Side-chain swaps in a nanobody against a periplasmic heavy metal sensor

The target, a periplasmic heavy metal sensor from Pseudomonadota, has this sequence: MKRLITLATLLVSSLASAQHLHQHPAGQEQNARLPGAPYAGMQQREVKAFSAQQMEDLRSGKGMSLALPAELNGYPGPSHVLALADQLRLSETQVAKTWQLFSAMQRETIELGERLILAEAALDRLFREKGASWESVQAATTDAARIHGALRAAHLRYHLSMADVLEPAQIKEYERLRGYR

The starting nanobody has this sequence: QVQLQESGGGLVQAGGSLRLSCAASGRYLRYYTVGWFRQAPGKEREFVAAIGPLDDNTYDADSVKGRFAISRDNAKNTVYLQMNSLKPEDTAVYYCAAVVSAVIGTRASQYDYWGQGTQVTVSS

Structure prediction before any mutation:
């Protein structure tokens, strides 16, 4: 890793280091240096409620900590199970079922993530265009909350299904490999 | 986590061929989408090609379609990029990247693990 793209990482990226100059990659909001101004720079976002990373995670079906109640309580996620399939000694049947679950989860959560982005953009538009009313704000926030809940439930549902595919010993080993036990 | 190491870069004359390799340690790449990206000086990383997990689909950028072919050898835990009919505009640092995903993504931000890069220089 330390030989990772030494030159490229300097790039417009956080090349951390510098630090001190481009230390935080181009595209990062720079509000950490201004106490009392935690939102400075966020006015430039595509959807003001989401960072660029949150947008990408929603569009890629990433977990975004939405399934921690399952993950941390003995219900492994399909993505992580696939990454550990050889160490967990999954049978061919278990690999096939895990892939099927992961693929279905990814398709569903990408769709819901896109819908959540659109719902937040609609809420942002109400204020940006100065057309917000209490009724329109209530409707837009209710819609966003419903989609967010559906997205979280979708992630959790596949953690439930995944636990049915694994043997108890495999779940125990999963928790050890992940550092939970 | 997976660690990726590219090799096979070098200097080649236009019209020539090279094969890049991306070898992995730590995890088996067969469960990963693996992509190749390239970055020419002063430009952003550009998607080149990707192969989905379990030997399924490949996808090539229009700029390399028909000239480059991505493939996977699960026994060697290695992904290859065969580059034929090379042109000076193919000159770049080539990076291997990986992510667990059923969908082949063409944006660098969709990939979690990255190699260090290997230089390809195509002279006329």
């Amino acid at each position: 890793m330390k030989r990772l793209i030494t030159l490229a990482t300097l790039l417009v990226s956080s090349l951390a280091s510098a630090q001190h100059l481009h230390q935080h990659p181009a595209g990062q909001e720079q509000n950490a240096r201004l106490p009392g101004a935690p939102y400075a720079g966020m006015q430039q976002r595509e959807v003001k409620a989401f960072s660029a990373q949150q947008m990408e995670d929603l569009r890629s079906g990433k977990g975004m900590s939405l399934a921690l109640p399952a993950e941390l309580n003995g219900y492994p996620g399909p993505s992580h199970v696939l990454a550990l399939a050889d160490q967990l000694r999954l049978s061919e049947t278990q690999v096939a079922k895990t892939w099927q679950l992961f693929s279905a989860m990814q398709r569903e959560t990408i769709e819901l993530g896109e819908r959540l982005i659109l719902a937040e953009a609609a809420l942002d538009r109400l204020f940006r265009e100065k057309g917000a009313s209490w009724e329109s704000v209530q409707a837009a926030t209710t819609d966003a909350a419903r989609i967010h809940g559906a997205l979280r439930a979708a992630h959790l549902r596949y953690h439930l299904s995944m636990a049915d595919v694994l043997e108890p010993a495999q779940i125990k080993e999963y928790e050890r490999l992940r550092g939970y036990r | 986590q997976v660690q990726l190491q590219e090799s096979g870069g070098g200097l080649v004359q236009a019209g020539g061929s090279l094969r890049l390799s991306c070898a992995a340690s730590g995890r088996y790449l067969r469960y990963y989408t693996v992509g190749w990206f390239r970055q020419a000086p002063g430009k952003e990383r550009e998607f080149v090609a990707a192969i989905g997990p379990l030997d399924d689909n490949t996808y090539d950028a229009d700029s390399v379609k028909g000239r480059f072919a991505i493939s996977r050898d699960n026994a060697k835990n290695t992904v290859y990029l065969q580059m034929n009919s090379l042109k000076p505009e193919d000159t770049a640092v080539y990076y291997c990247a990986a992510v667990v995903s059923a969908v082949i993504g063409t944006r660098a931000s969709q990939y979690d693990y990255w190699g260090q890069g290997t230089q390809v220089t195509v002279s006329s």

The site is mostly helical. Target Leu82, Ala83, Ala85, Val95, Trp99 and Phe102 offer nonpolar surface, while target Glu56, Lys62, Asp86 and Gln106 offer polar partners. Numbering is sequential along each chain, not by an antibody scheme, and residues are the nanobody's unless marked as the target's. All structures and outcomes here are computed, so real binding may differ. Each variant is compared with the parent sequence, the best design so far.

1. Y28K, P53W and A102L alter all three CDRs. Tyr28 rests on target Asp86 and Pro53 on target Trp99. Ala102 lies against target Trp99, Phe102 and Ser103, its backbone hydrogen-bonding to target Gln106. Once these swaps are made, binding is expected to fall sharply. No reliable pose emerges. Crowding near target Trp99 is plausible, but no single swap can be blamed.

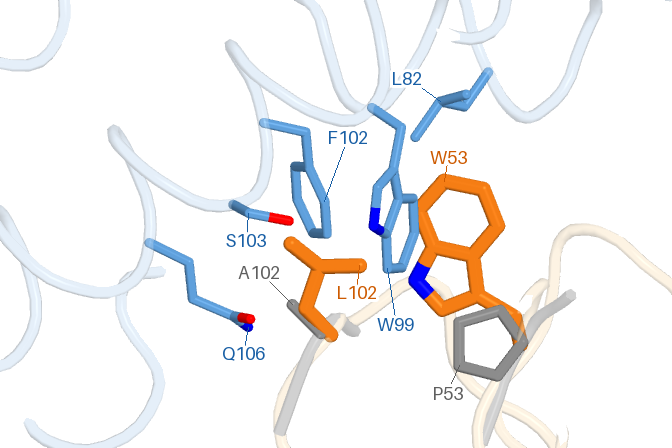
A102L and P53W are overlaid on the parent pose near target Trp99 and Phe102, with old side chains gray, new ones orange and target residues blue. Each close-up shows one of several predicted models, with close polar atoms joined by dashes; some don't hold up in repeat predictions, and the text doesn't count them.

2. Q110E changes a CDR3 glutamine that grazes target Glu56, Ser60 and Lys62. Predicted affinity weakens. The pose is uncertain, though the added negative charge might be repelled by target Glu56.

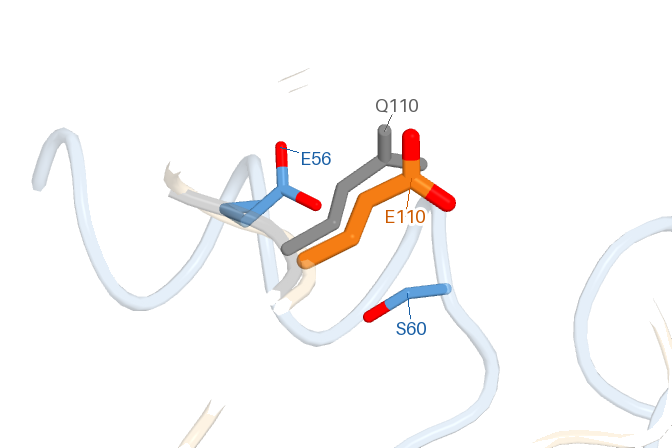
Q110E is shown beside target Glu56 and Ser60.

3. Q110R puts a positive charge at the same lightly touching position. The swap is expected to weaken the complex. Again the pose is unresolved. Since both charges fare worse in this parent sequence, simple charge matching cannot be the whole explanation.

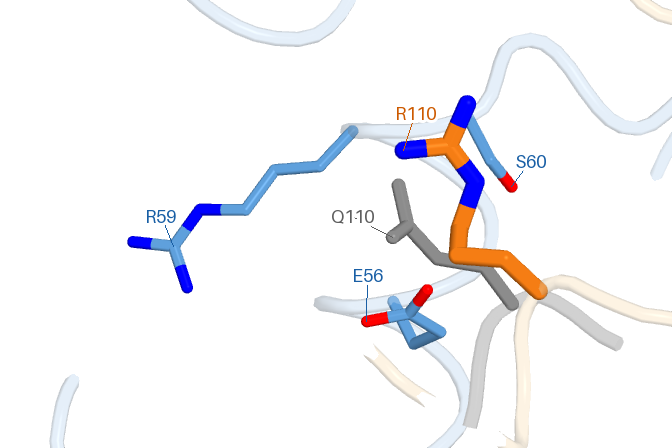
Q110R is shown with target Glu56, Arg59 and Ser60.

4. L54I moves the branch point of a CDR2 leucine that lies on target Trp99. Binding is expected to stay about level, and the parent sequence is retained. Isoleucine keeps the contact, suggesting that either aliphatic shape suits the indole ring.

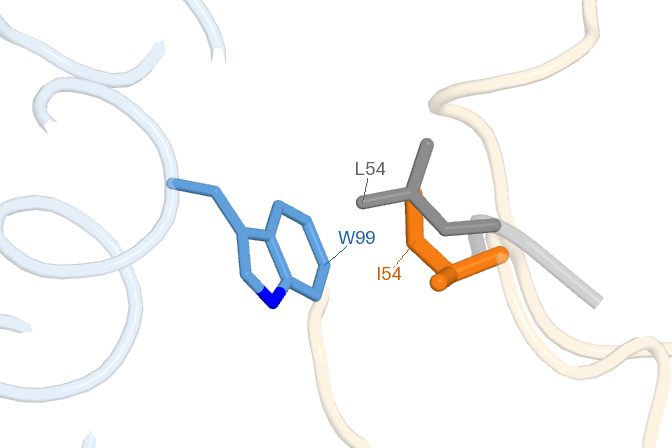
L54I is shown against target Trp99.

5. V100F replaces a CDR3 valine nestled against target Leu82, Ala83 and Phe102. Modelled affinity drops. The variant cannot be placed with confidence, perhaps because a rigid ring is too bulky for this patch.

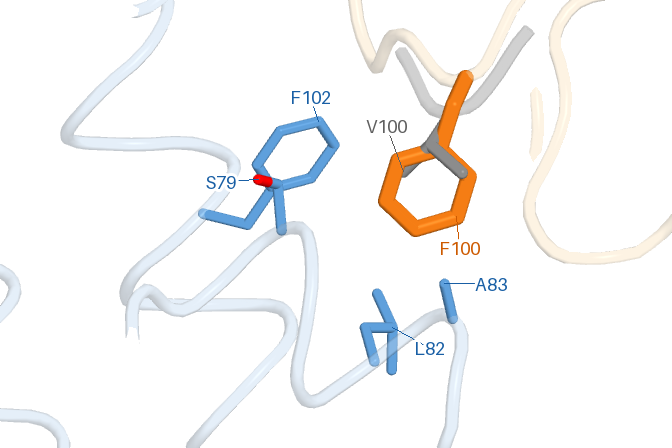
V100F is shown among target Ser79, Leu82, Ala83 and Phe102.

6. S101D replaces the CDR3 serine that hydrogen-bonds to target Gln106. The complex is expected to be much weaker. No dependable pose results. Aspartate cannot donate a hydrogen bond as a hydroxyl can, and its charge may be costly to bury.

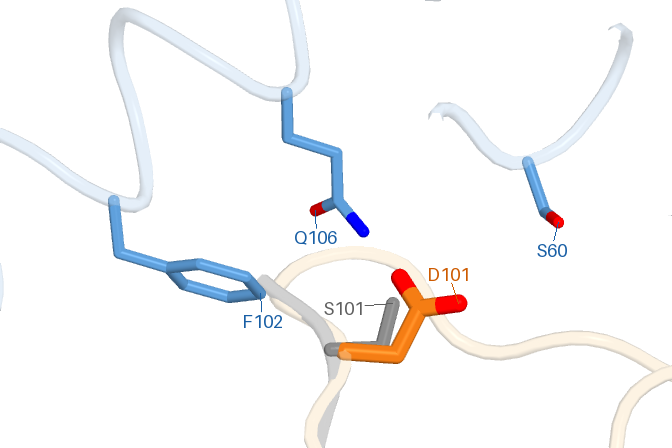
S101D is shown near target Phe102 and Gln106.

7. Y28Q, Y31K and D112Y are made together. Tyr28 touches target Asp86, Tyr31 covers target Ala85 and Val95, and Asp112 forms a salt bridge with target Lys62. Binding is predicted to decrease greatly. The pose is uncertain, and the loss of either CDR1 ring or of the charge pair could contribute.

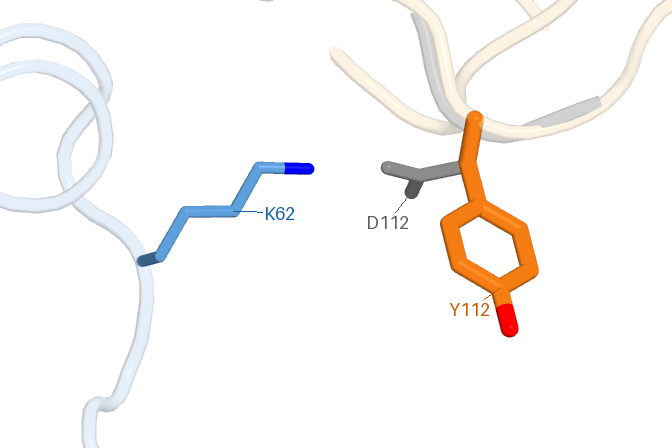
D112Y is overlaid on the parent pose beside target Lys62.

8. P53Y, V100S and S101Y change the proline on target Trp99, the valine on target Leu82, Ala83 and Phe102, and the serine bonded to target Gln106. Predicted affinity is far lower. No convincing pose appears. Two small residues become bulky and a nonpolar one becomes polar, and any of these changes could disrupt the fit.

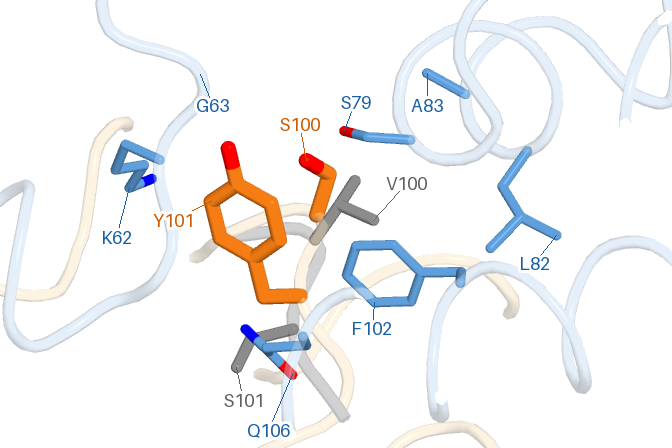
S101Y and V100S are overlaid on the parent pose near target Leu82, Phe102 and Gln106.

9. Y31P, L54F and D112K replace the residues that meet target Ala85 and Val95, target Trp99, and target Lys62, respectively. They are expected to weaken the complex severely. The pose is unresolved. Proline may distort CDR1, phenylalanine may fit poorly, and the new lysine may repel the target's, but these effects cannot be separated.

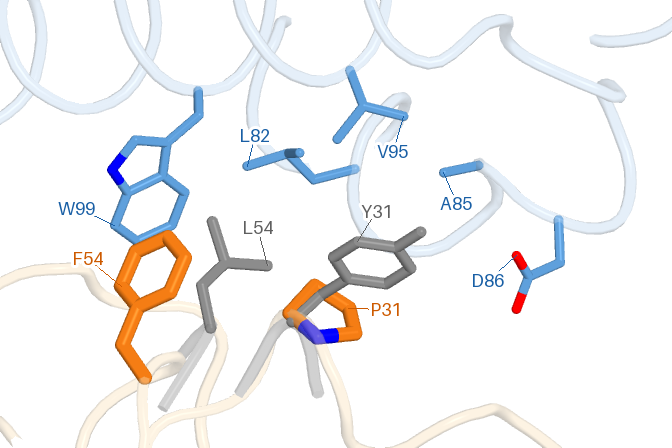
Y31P and L54F are overlaid on the parent pose near target Ala85, Val95 and Trp99.

10. Q110Y puts an aromatic ring where glutamine brushes target Glu56, Ser60 and Lys62. Binding is expected to decrease. With no trustworthy pose, contacts offer no explanation, but this parent sequence has now tolerated none of three quite different replacements here.

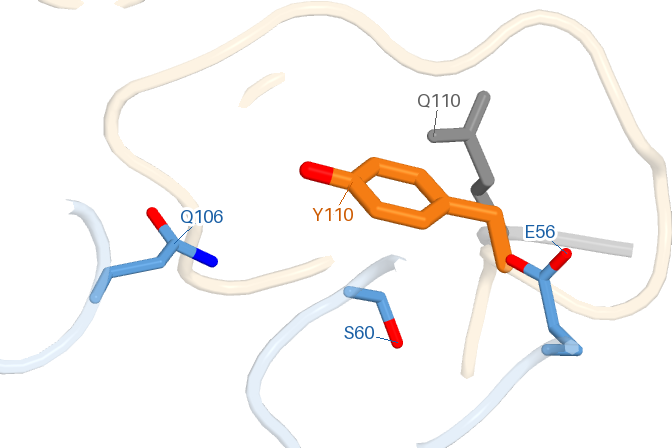
Q110Y is shown with target Glu56, Ser60 and Gln106.

11. V100I adds one carbon to the valine against target Leu82, Ala83 and Phe102. Predicted affinity improves greatly, and this variant becomes the parent sequence. Isoleucine keeps those partners, although Ala102 loses contact with target Trp99. The extra carbon probably fills the patch more snugly, whereas phenylalanine may overfill it.

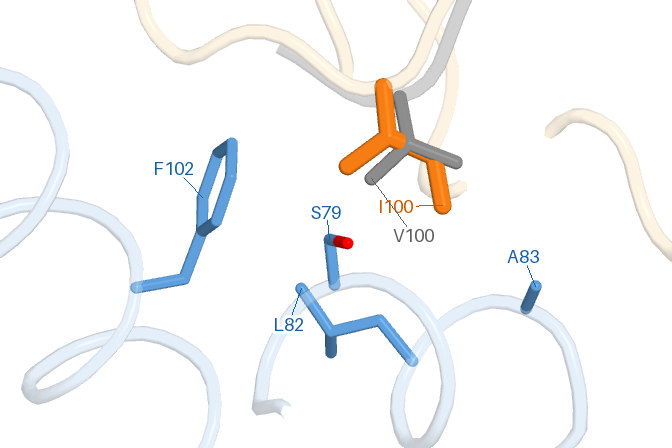
V100I is shown among target Ser79, Leu82, Ala83 and Phe102.

12. R27Y, P53D and S101N come next. Arg27 in CDR1 hydrogen-bonds to the backbone of target Ala83, Pro53 lies on target Trp99, and Ser101 bonds to target Gln106. The complex is expected to weaken markedly. No reliable pose is found. Disturbing either hydrogen bond, or setting a charge against the indole, might be responsible.

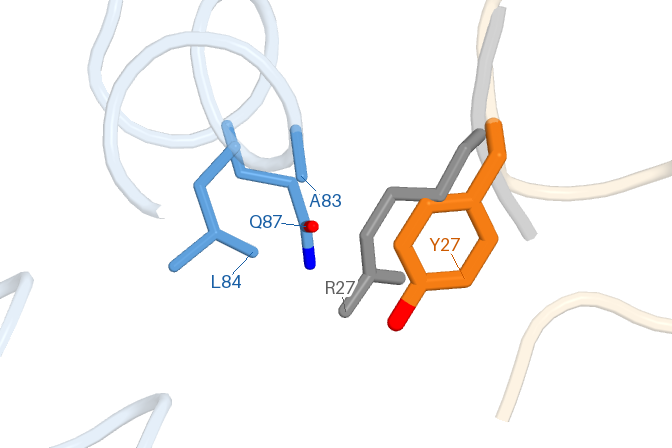
R27Y is overlaid on the parent pose near target Ala83, Leu84 and Gln87.

13. R27K, Y32S and I100V change the arginine bonded to target Ala83, a tyrosine that skims the same residue, and the isoleucine on the nonpolar patch. Binding is expected to decline. Lys27 leans on target Asp86, Ser32 makes no lasting contact, and Val100 meets target Ser79, Leu82 and Phe102. Ala102 regains target Trp99, but Tyr28 leaves target Asp86 and Ser109 leaves target Glu56. Reversing V100I probably contributes, though the other swaps may too.

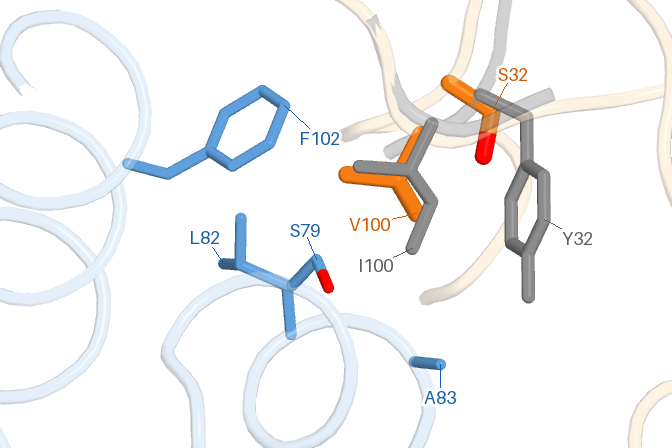
I100V and Y32S are shown with target Ser79, Leu82, Ala83 and Phe102.

14. S109G removes a CDR3 side chain that touches and hydrogen-bonds to target Glu56. Modelled affinity improves, and the swap joins V100I in the parent sequence. Gly109 only grazes target Gln53, Glu56 and Lys62, but the Gln110 backbone now bonds to target Lys62 and Tyr31 reaches target Leu82. Glycine may let the loop settle in a way that outweighs the lost bond.

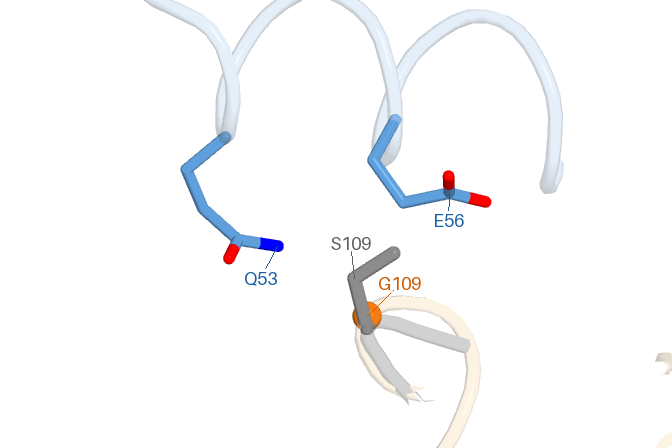
S109G is shown near target Gln53 and Glu56.

15. D56G, N57S and Q110R pair two CDR2 swaps with one in CDR3. Asp56 and Asn57 have no stable target contact, while Gln110 now rests on target Glu56 and bonds through its backbone to target Lys62. The complex is expected to strengthen, and all three swaps are carried forward.

Gly56 and Ser57 still make no stable contact, but the pose shifts. Arg110 forms a salt bridge with target Glu56 and lies against target Ser60. Arg27 trades target Leu84 for a salt bridge and backbone hydrogen bond with target Asp86, and Tyr28 reaches target Ala85. Ile100 loses target Ser79, and Ala102 loses target Ser103. Because Q110R alone fared worse in variant 3, any benefit from it probably depends on Gly109, Ile100 or the CDR2 swaps.

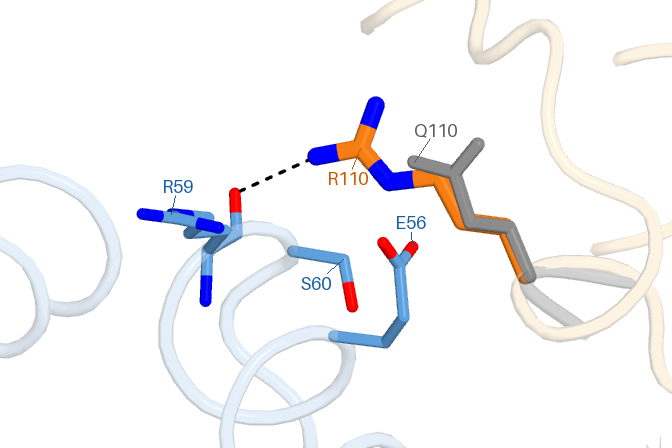
Q110R is shown near target Glu56, Arg59 and Ser60, with the old binder overlaid on the new pose.

16. V103L enlarges a CDR3 valine that now only brushes target Gln106 and Ile110. Binding is expected to decrease, so valine stays. Leucine makes the same faint contacts, which leaves the decline unexplained.

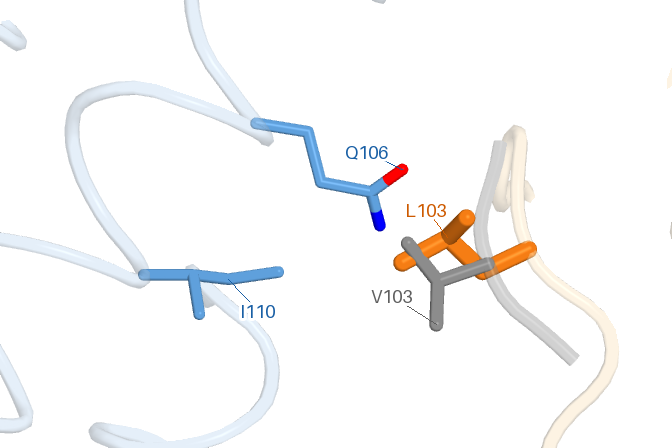
V103L is shown beside target Gln106 and Ile110.

The best design overall is variant 15, which carries D56G, N57S, V100I, S109G and Q110R. Its interface is modelled with confidence, and it is predicted to bind far better than the starting nanobody.

Its sequence is: QVQLQESGGGLVQAGGSLRLSCAASGRYLRYYTVGWFRQAPGKEREFVAAIGPLDGSTYDADSVKGRFAISRDNAKNTVYLQMNSLKPEDTAVYYCAAVISAVIGTRAGRYDYWGQGTQVTVSS

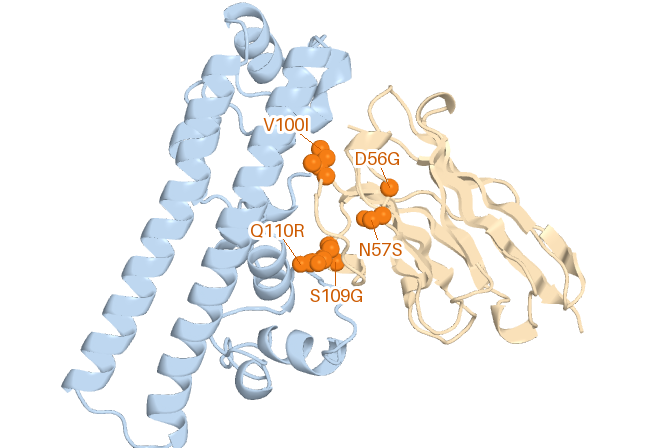
The whole final complex shows the target in pale blue and the nanobody in pale orange, with side chains that differ from the start as orange spheres.

The predictions favor a closely fitted nonpolar center. Isoleucine suits position 100, against target Leu82, Ala83 and Phe102, better than valine or phenylalanine. Target Trp99 is covered by Tyr31, Pro53, Ala102 and either leucine or isoleucine at position 54, while Tyr28 lies on target Ala85 and Val95. The small Ser101 and the Ala102 backbone hydrogen-bond to target Gln106.

Around this center, the favored design matches charges: Arg27 with target Asp86, Arg30 with target Glu92, Arg107 and Arg110 with target Glu56, and Asp112 with target Lys62. Glycine is preferred to serine at position 109, with its backbone bonding to target Gln53, and Arg110 is favored only alongside the other retained swaps. The predictions discourage phenylalanine at 100, aspartate at 101, leucine at 103, and glutamate or tyrosine at 110, at least in the parent sequences tried. Replacing Arg27, Tyr28, Tyr31, Pro53, Ala102 or Asp112 also looks risky, although that evidence comes only from combined swaps.